The target is the phosphatase-like domain-containing, beta-lactamase hydrolase-like protein from Alcaligenaceae.

Target sequence, possibly a single domain: MIETSFTQLNEDYAVAPQMSPDEVRTAAKQGFKSLLINRPDGEGGPAQPTSQEMIELAESLGMTAVYLPIISGGPTEADVEEFAIVIETLPKPVLAYCRSGNRSATTYALAVARES

Starting antibody Fv, numbered sequentially along each chain: VH: EVQLVQSGAEVKKPGSSVKVSCKASGGSKQFSQVSWVRQAPGQGLEWMGGIYLGSDKTNYAQKFQGRVTITADESTSTAYMELSSLRSEDTAVYYCARRNYGGRPSYEISWGQGTLVTVSS VL: NFMLTQPHSVSESPGKTVTISCTRSSGNITKSAIYWYQQRPGSAPTTVIYRNPDRLSGVPDRFSGSIDSSSNSASLTISGLKTEDEADYYCQSRKGKRRRWVFGGGTKLTVL

This is the structural model for those sequences.
Amino acid sequence: MIETSFTQLNEDYAVAPQMSPDEVRTAAKQGFKSLLINRPDGEGGPAQPTSQEMIELAESLGMTAVYLPIISGGPTEADVEEFAIVIETLPKPVLAYCRSGNRSATTYALAVARES
Amino acid sequence: EVQLVQSGAEVKKPGSSVKVSCKASGGSKQFSQVSWVRQAPGQGLEWMGGIYLGSDKTNYAQKFQGRVTITADESTSTAYMELSSLRSEDTAVYYCARRNYGGRPSYEISWGQGTLVTVSS
Amino acid sequence: NFMLTQPHSVSESPGKTVTISCTRSSGNITKSAIYWYQQRPGSAPTTVIYRNPDRLSGVPDRFSGSIDSSSNSASLTISGLKTEDEADYYCQSRKGKRRRWVFGGGTKLTVL
Repeated sequence: MIETSFTQLNEDYAVAPQMSPDEVRTAAKQGFKSLLINRPDGEGGPAQPTSQEMIELAESLGMTAVYLPIISGGPTEADVEEFAIVIETLPKPVLAYCRSGNRSATTYALAVARES
Repeated sequence: EVQLVQSGAEVKKPGSSVKVSCKASGGSKQFSQVSWVRQAPGQGLEWMGGIYLGSDKTNYAQKFQGRVTITADESTSTAYMELSSLRSEDTAVYYCARRNYGGRPSYEISWGQGTLVTVSS
Repeated sequence: NFMLTQPHSVSESPGKTVTISCTRSSGNITKSAIYWYQQRPGSAPTTVIYRNPDRLSGVPDRFSGSIDSSSNSASLTISGLKTEDEADYYCQSRKGKRRRWVFGGGTKLTVL
């Protein structure tokens, strides 16, 4: 089984496209401590797992999980601020996802730049 | 929906300490931030500090640094705020406010009912 | 450091529209999320608006928020005023790398 859908940005942070429940289980086994959900509920229609379902799963596996939606076309400055707060406090390493992973990666880059 | 229930009113002497509790019920045990905000009689809202329940990281307002301690017990979904070296000007209603990072709506902030702390000799 | 300045009081008749301003003294109002809280007499605050202009679930559509970058302010607008809207209203933002909370001074809304 291939579980290489995520992209490691550094030792603390990785991004992925929309994750399945099985991919969350794989991430827990690989040592990720936190799941960060950046895809708004409903964005991919009824087949998209809800943030609540994914949080409950991640927590049952011993991960910390956060729903922090970033609307397509974002992030806003306020999104970047909230993301920076959450990333600072979450147990590492963190795995974040949205539809493609791009919003999760871009927002992280902006949050890191804000701290420098 | 998350409900926040705070401990009851307290009457304290100057120089003592008070510890107020804030228990979440009816909701999930998702990652969240709990802030403590006070309101002196006839005054506005004043932030004291906060804690992230998932990580126990704290942040305090400079005015209260050294006198306030914010803690949490994740197993009971309860946050605590302890204020030491009480003075008469610490008489206020103390509120907890919880920002929920799970489910809908995201960023929702719920408020506890408030705890009156009266400091008098 | 910045302050959030609100008018001390505003009043308007039932059925009309009122706007409560929240002006940031330095730095951009867009830099942090803006929350609005309603506090009725004798009660705890409740959240009305988060991340202006978004509205919380269960809040009537007649409550809305906006940002005006040119005046560096946020606004809470209440249309179709009802007597139950009589309350104190606070805006709130965060400051600095430590993201400490900053409240506006509060606005007393009277519905005549």

All structures and binding changes described here are computational predictions, and none has been confirmed by measurement.

The first mutant carries light R99K in CDR-L3, and predicted binding is improved. The arginine lies against target A84 and I85 and pairs with E88 and E115, but it also sits near the positive target R114. Lysine keeps the salt bridge to target E115 and rests on E81 and I85 without that close approach, so relief of repulsion may explain the gain. Meanwhile, light K31 gains a salt bridge to target E77, and light R94 loses one to target E81. This mutant becomes the template, the design on which further mutations are made.

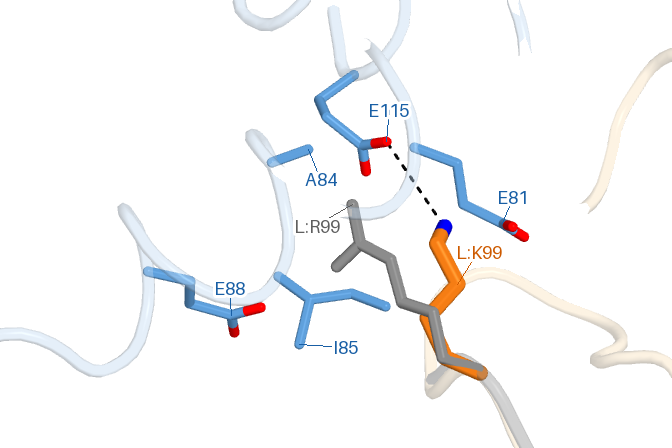
Light R99K beside target E81, A84, I85, E88 and E115, with the old side chain gray, the new one orange and the target residues blue. In every panel, a dashed line is a polar contact in that particular model; a bond that most other predictions lack is treated as absent in the text.

With heavy F31V, heavy Y107L and light G96S together, computed binding goes down sharply. Heavy F31 in CDR-H1 spans target T64, V66, T89 and L90, whereas the smaller valine reaches only T89 and L90. Heavy residue 107 shifts from target P69 to L68, and light S96 merely grazes target R114. Heavy Y101 also loses its hydrogen bonds to target E82 and the Y67 backbone. Poorer packing and a loosened CDR-H3 are plausible causes, though no single mutation can be blamed. The template is kept.

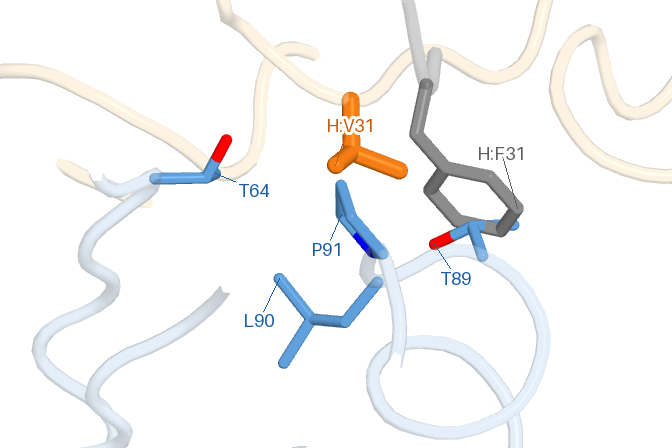
Heavy F31V with target T64, T89, L90 and P91, the old binder superimposed on the new pose.

Light R94K, in CDR-L3, greatly reduces predicted binding and is discarded. In the template, the arginine forms a salt bridge with target E82 and lies along I85. The mutant cannot be placed reliably on the target, so its contacts are unknown. Since lysine preserves the charge, the site probably depends on arginine's reach or its flat, hydrogen-bonding guanidinium group.

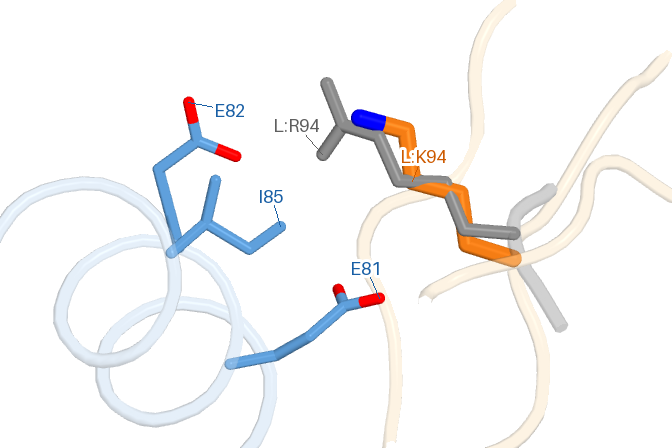
Light R94K with target E81, E82 and I85.

Combining heavy R104S, heavy Y107L and light A33Y makes computed binding go up. In CDR-L1, light A33 hardly reaches the target, while tyrosine covers target A78, D79 and E82 and hydrogen-bonds to D79. In CDR-H3, heavy S104 replaces a glancing contact with a hydrogen bond to target D41, and heavy L107 settles against target L68 and E82 instead of P69. Light K99 moves its salt bridge from target E115 to E88, light G96 gains a backbone hydrogen bond to target E81, and light R51 loses its pairing with target D79. Better filling of the interface may account for the gain, but the credit belongs to the set, which enters the template whole.

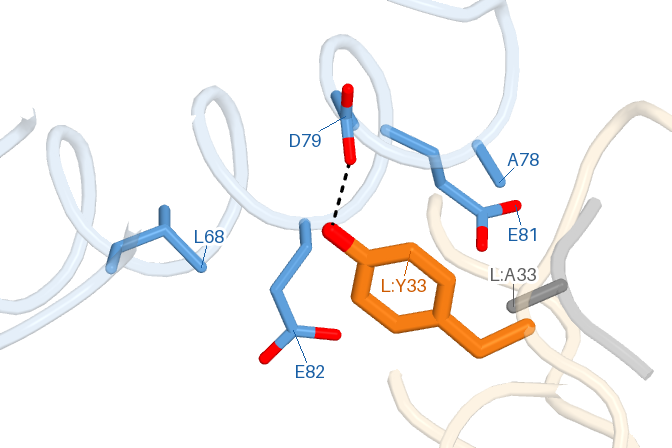
Light A33Y with target L68, A78, D79, E81 and E82.

Heavy G103P, in CDR-H3, improves predicted binding further. Glycine only skims target S51, Q52, I55 and Y67, whereas the proline ring sits against Q52 and Y67. Light R94 also recovers its salt bridge to target E81. Proline adds nonpolar surface and restricts the backbone, and either property could help the loop fit. The mutation is carried forward.

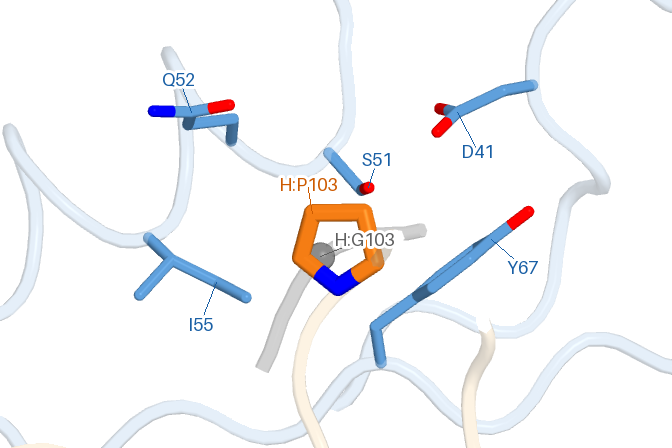
Heavy G103P with target D41, S51, Q52, I55 and Y67.

For the mutant with heavy R99F, heavy Y101P and light Y33N, predicted binding is severely reduced. No trustworthy model of the complex emerges, so only the old contacts offer clues. Heavy R99 has little contact with the target, but heavy Y101 lies against target V66, E82 and V86 and hydrogen-bonds to E82 and the Y67 backbone. Proline lacks its aromatic ring, hydroxyl and backbone NH. Asparagine at light 33 probably cannot cover target A78, D79 and E82 as tyrosine does. These effects cannot be separated, and the template stands.

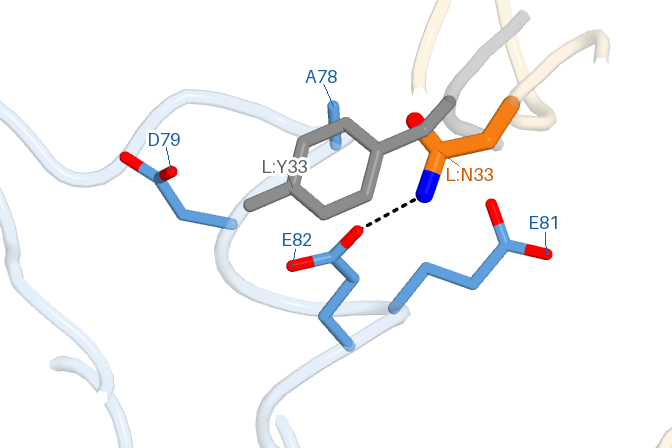
Light Y33N with target A78, D79, E81 and E82.

Light G96E leaves predicted binding essentially unchanged. The glycine's backbone hydrogen bond to target E81 gives way to packing against that residue, and neighboring light K97 picks up hydrogen bonds to target E81 and R114. In return, light S32 and R94 lose their polar links to target E81, and light K99 loses its salt bridge to target E88. Gains and losses seem to cancel, and glycine stays.

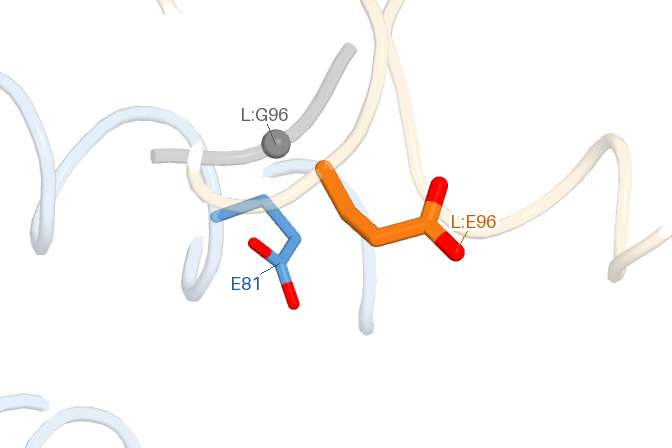
Light G96E with target E81.

When heavy Y101V, light R51V and light K99Y are introduced together, computed binding goes far down. Valine at heavy 101 only brushes the target strand around V66 and Y67, losing the tyrosine's packing and hydrogen bonds. Heavy P103 and S106 also come away from target Y67 and P69, respectively. Light R51 has little contact to lose, while light Y99 stays on target I85 and meets E88 through a hydrogen bond instead of a salt bridge. The weakened CDR-H3 contact is the likeliest cause, although it is not isolated. None of these mutations is retained.

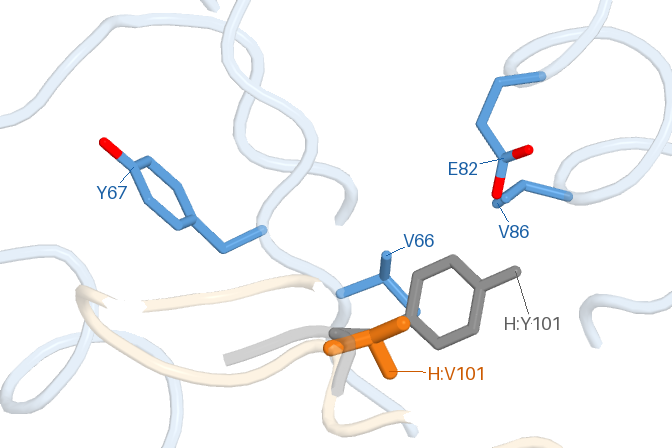
Heavy Y101V with target V66, Y67, E82 and V86.

The light-chain combination K31N, R51S and R94N reduces predicted binding and is set aside. Light N31 makes only faint contact with target E77 and R114, where lysine rested, and light S51 has no lasting contact. Light N94 gives up the arginine's salt bridges to target E81 and E82 and its packing on I85. Removing positive charge opposite this acidic helix probably costs more than a new salt bridge between heavy R99 and target E82 repays.

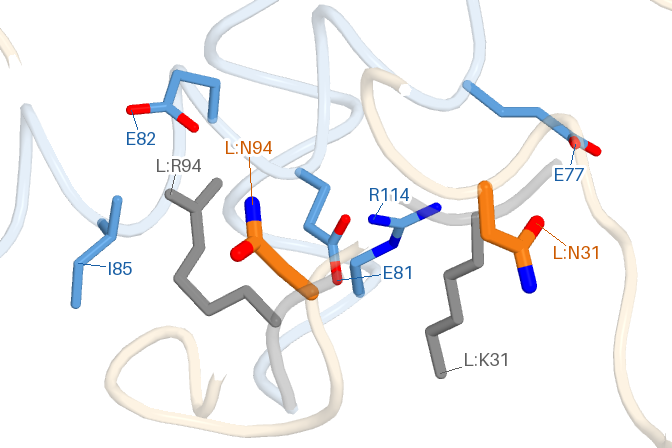
Light K31N and light R94N with target E77, E81, E82, I85 and R114.

With light G96S alone, computed binding holds about level. Serine preserves the backbone hydrogen bond to target E81 and adds some packing there, to no evident benefit. This suggests that it was not the main liability when combined with heavy F31V and Y107L, although the template has changed since then. Glycine is retained.

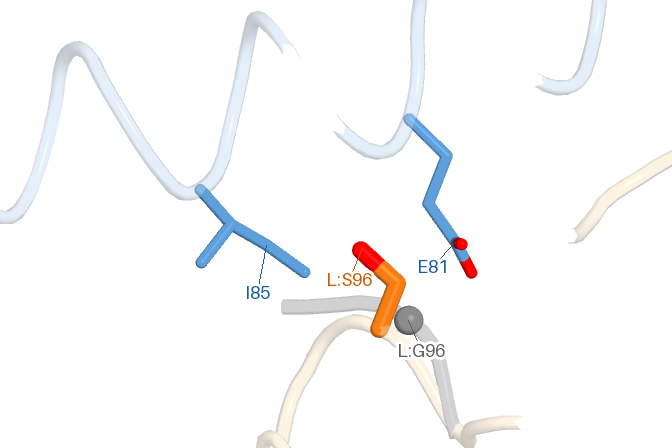
Light G96S with target E81 and I85.

Light S32Q, in CDR-L1, makes little difference to predicted binding. Glutamine hydrogen-bonds to target E81 as serine does, and also leans against it. However, light R94 and G96 lose their polar contacts with that glutamate, and light T30 loses its backbone hydrogen bond to target A78. The longer side chain appears to gain contact at its neighbors' expense, and the template keeps serine.

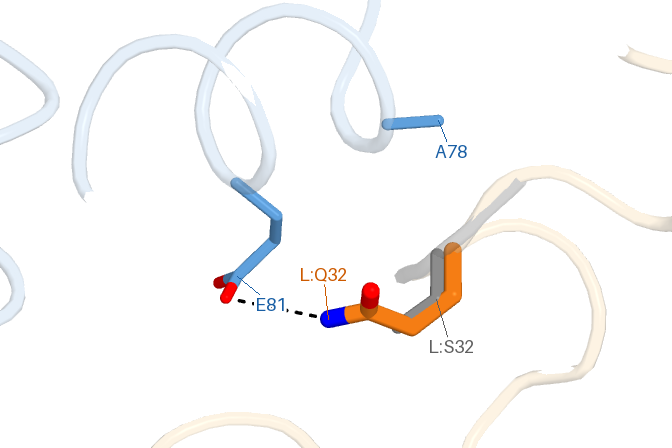
Light S32Q with target A78 and E81.

In the light K31S mutant, predicted binding is about the same as in the template. Serine still touches target E77 but no longer reaches R114. That removes both a packing contact and a close approach of positive charges, which may offset each other. The mutation is not adopted.

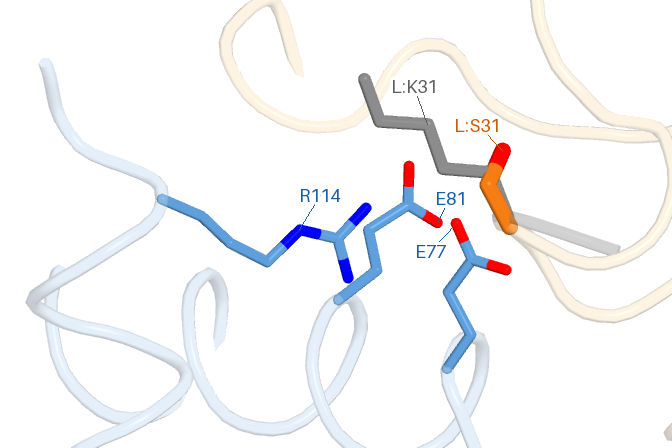
Light K31S with target E77, E81 and R114.

Heavy P103Q, light K97V and light K99A together send computed binding steeply down. Glutamine at heavy 103 finds no stable partner where proline met target Q52 and Y67. Light A99 still touches target I85 but cannot pair with E88, which now lies against the nonpolar light V97. Light R94 also loses its hold on target E81 and I85. Damage in both CDR3 loops probably contributes, and the template remains as it is.

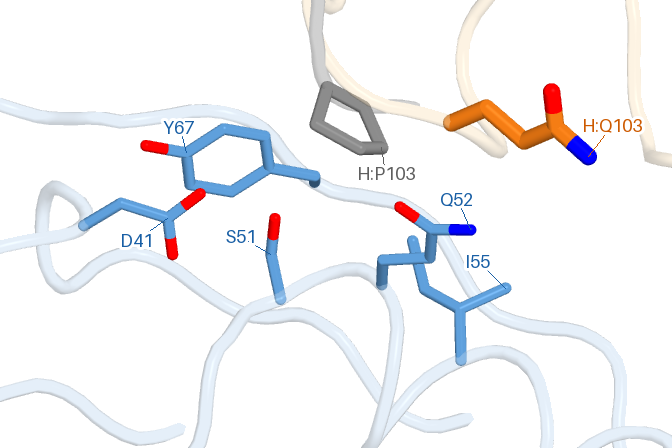
Heavy P103Q with target D41, S51, Q52, I55 and Y67.

After heavy F31Y, predicted binding is practically unchanged. The ring covers the same target T64, V66, T89 and L90, and the tyrosine adds hydrogen bonds to the backbone and side chain of T89. These may do no more than repay the cost of stripping water from the hydroxyl. Phenylalanine stays.

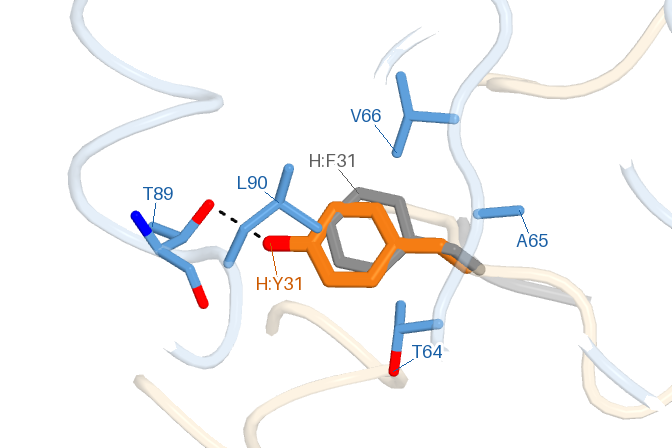
Heavy F31Y with target T64, A65, V66, T89 and L90.

The best design overall is therefore the template carrying heavy G103P, R104S and Y107L with light A33Y and R99K. Its predicted binding is greatly improved over the starting antibody, and its interface is modelled with confidence.

Final sequence: VH: EVQLVQSGAEVKKPGSSVKVSCKASGGSKQFSQVSWVRQAPGQGLEWMGGIYLGSDKTNYAQKFQGRVTITADESTSTAYMELSSLRSEDTAVYYCARRNYGPSPSLEISWGQGTLVTVSS VL: NFMLTQPHSVSESPGKTVTISCTRSSGNITKSYIYWYQQRPGSAPTTVIYRNPDRLSGVPDRFSGSIDSSSNSASLTISGLKTEDEADYYCQSRKGKRKRWVFGGGTKLTVL

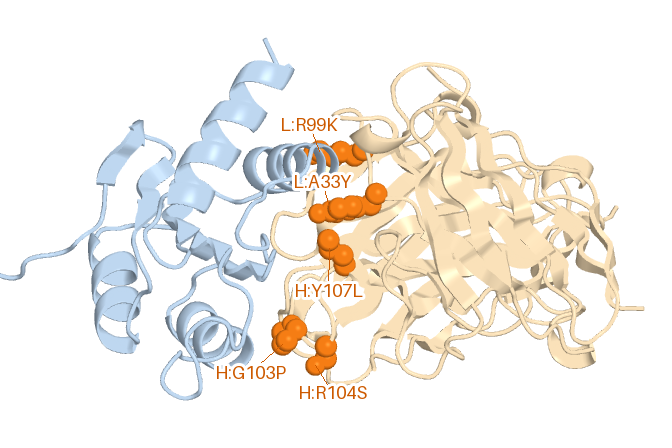
The final complex, with the target pale blue, the binder pale orange and the side chains that differ from the start shown as orange spheres.

The predictions favor a binder that meets the target's acidic helix, from E77 to T89, with carefully placed positive charge and close packing. Light 94 calls for arginine against target E81, E82 and I85, while light 99 does better with lysine, near target E88. Tyrosine at light 33, leucine at heavy 107 and serine at heavy 104 are favored as a group. Along the target strand from T64 to Y67, the preference is for rings: phenylalanine or tyrosine at heavy 31, tyrosine with its backbone hydrogen bond at heavy 101, and proline at heavy 103.

The same predictions argue against replacing light R94, even with lysine. They also disfavor shrinking heavy 31 or 101 and removing the charge at light 99, although that evidence comes only from combined mutations. Light 31, 32 and 96 tolerate the single mutations tried, and an added contact or hydrogen bond does not by itself improve computed binding.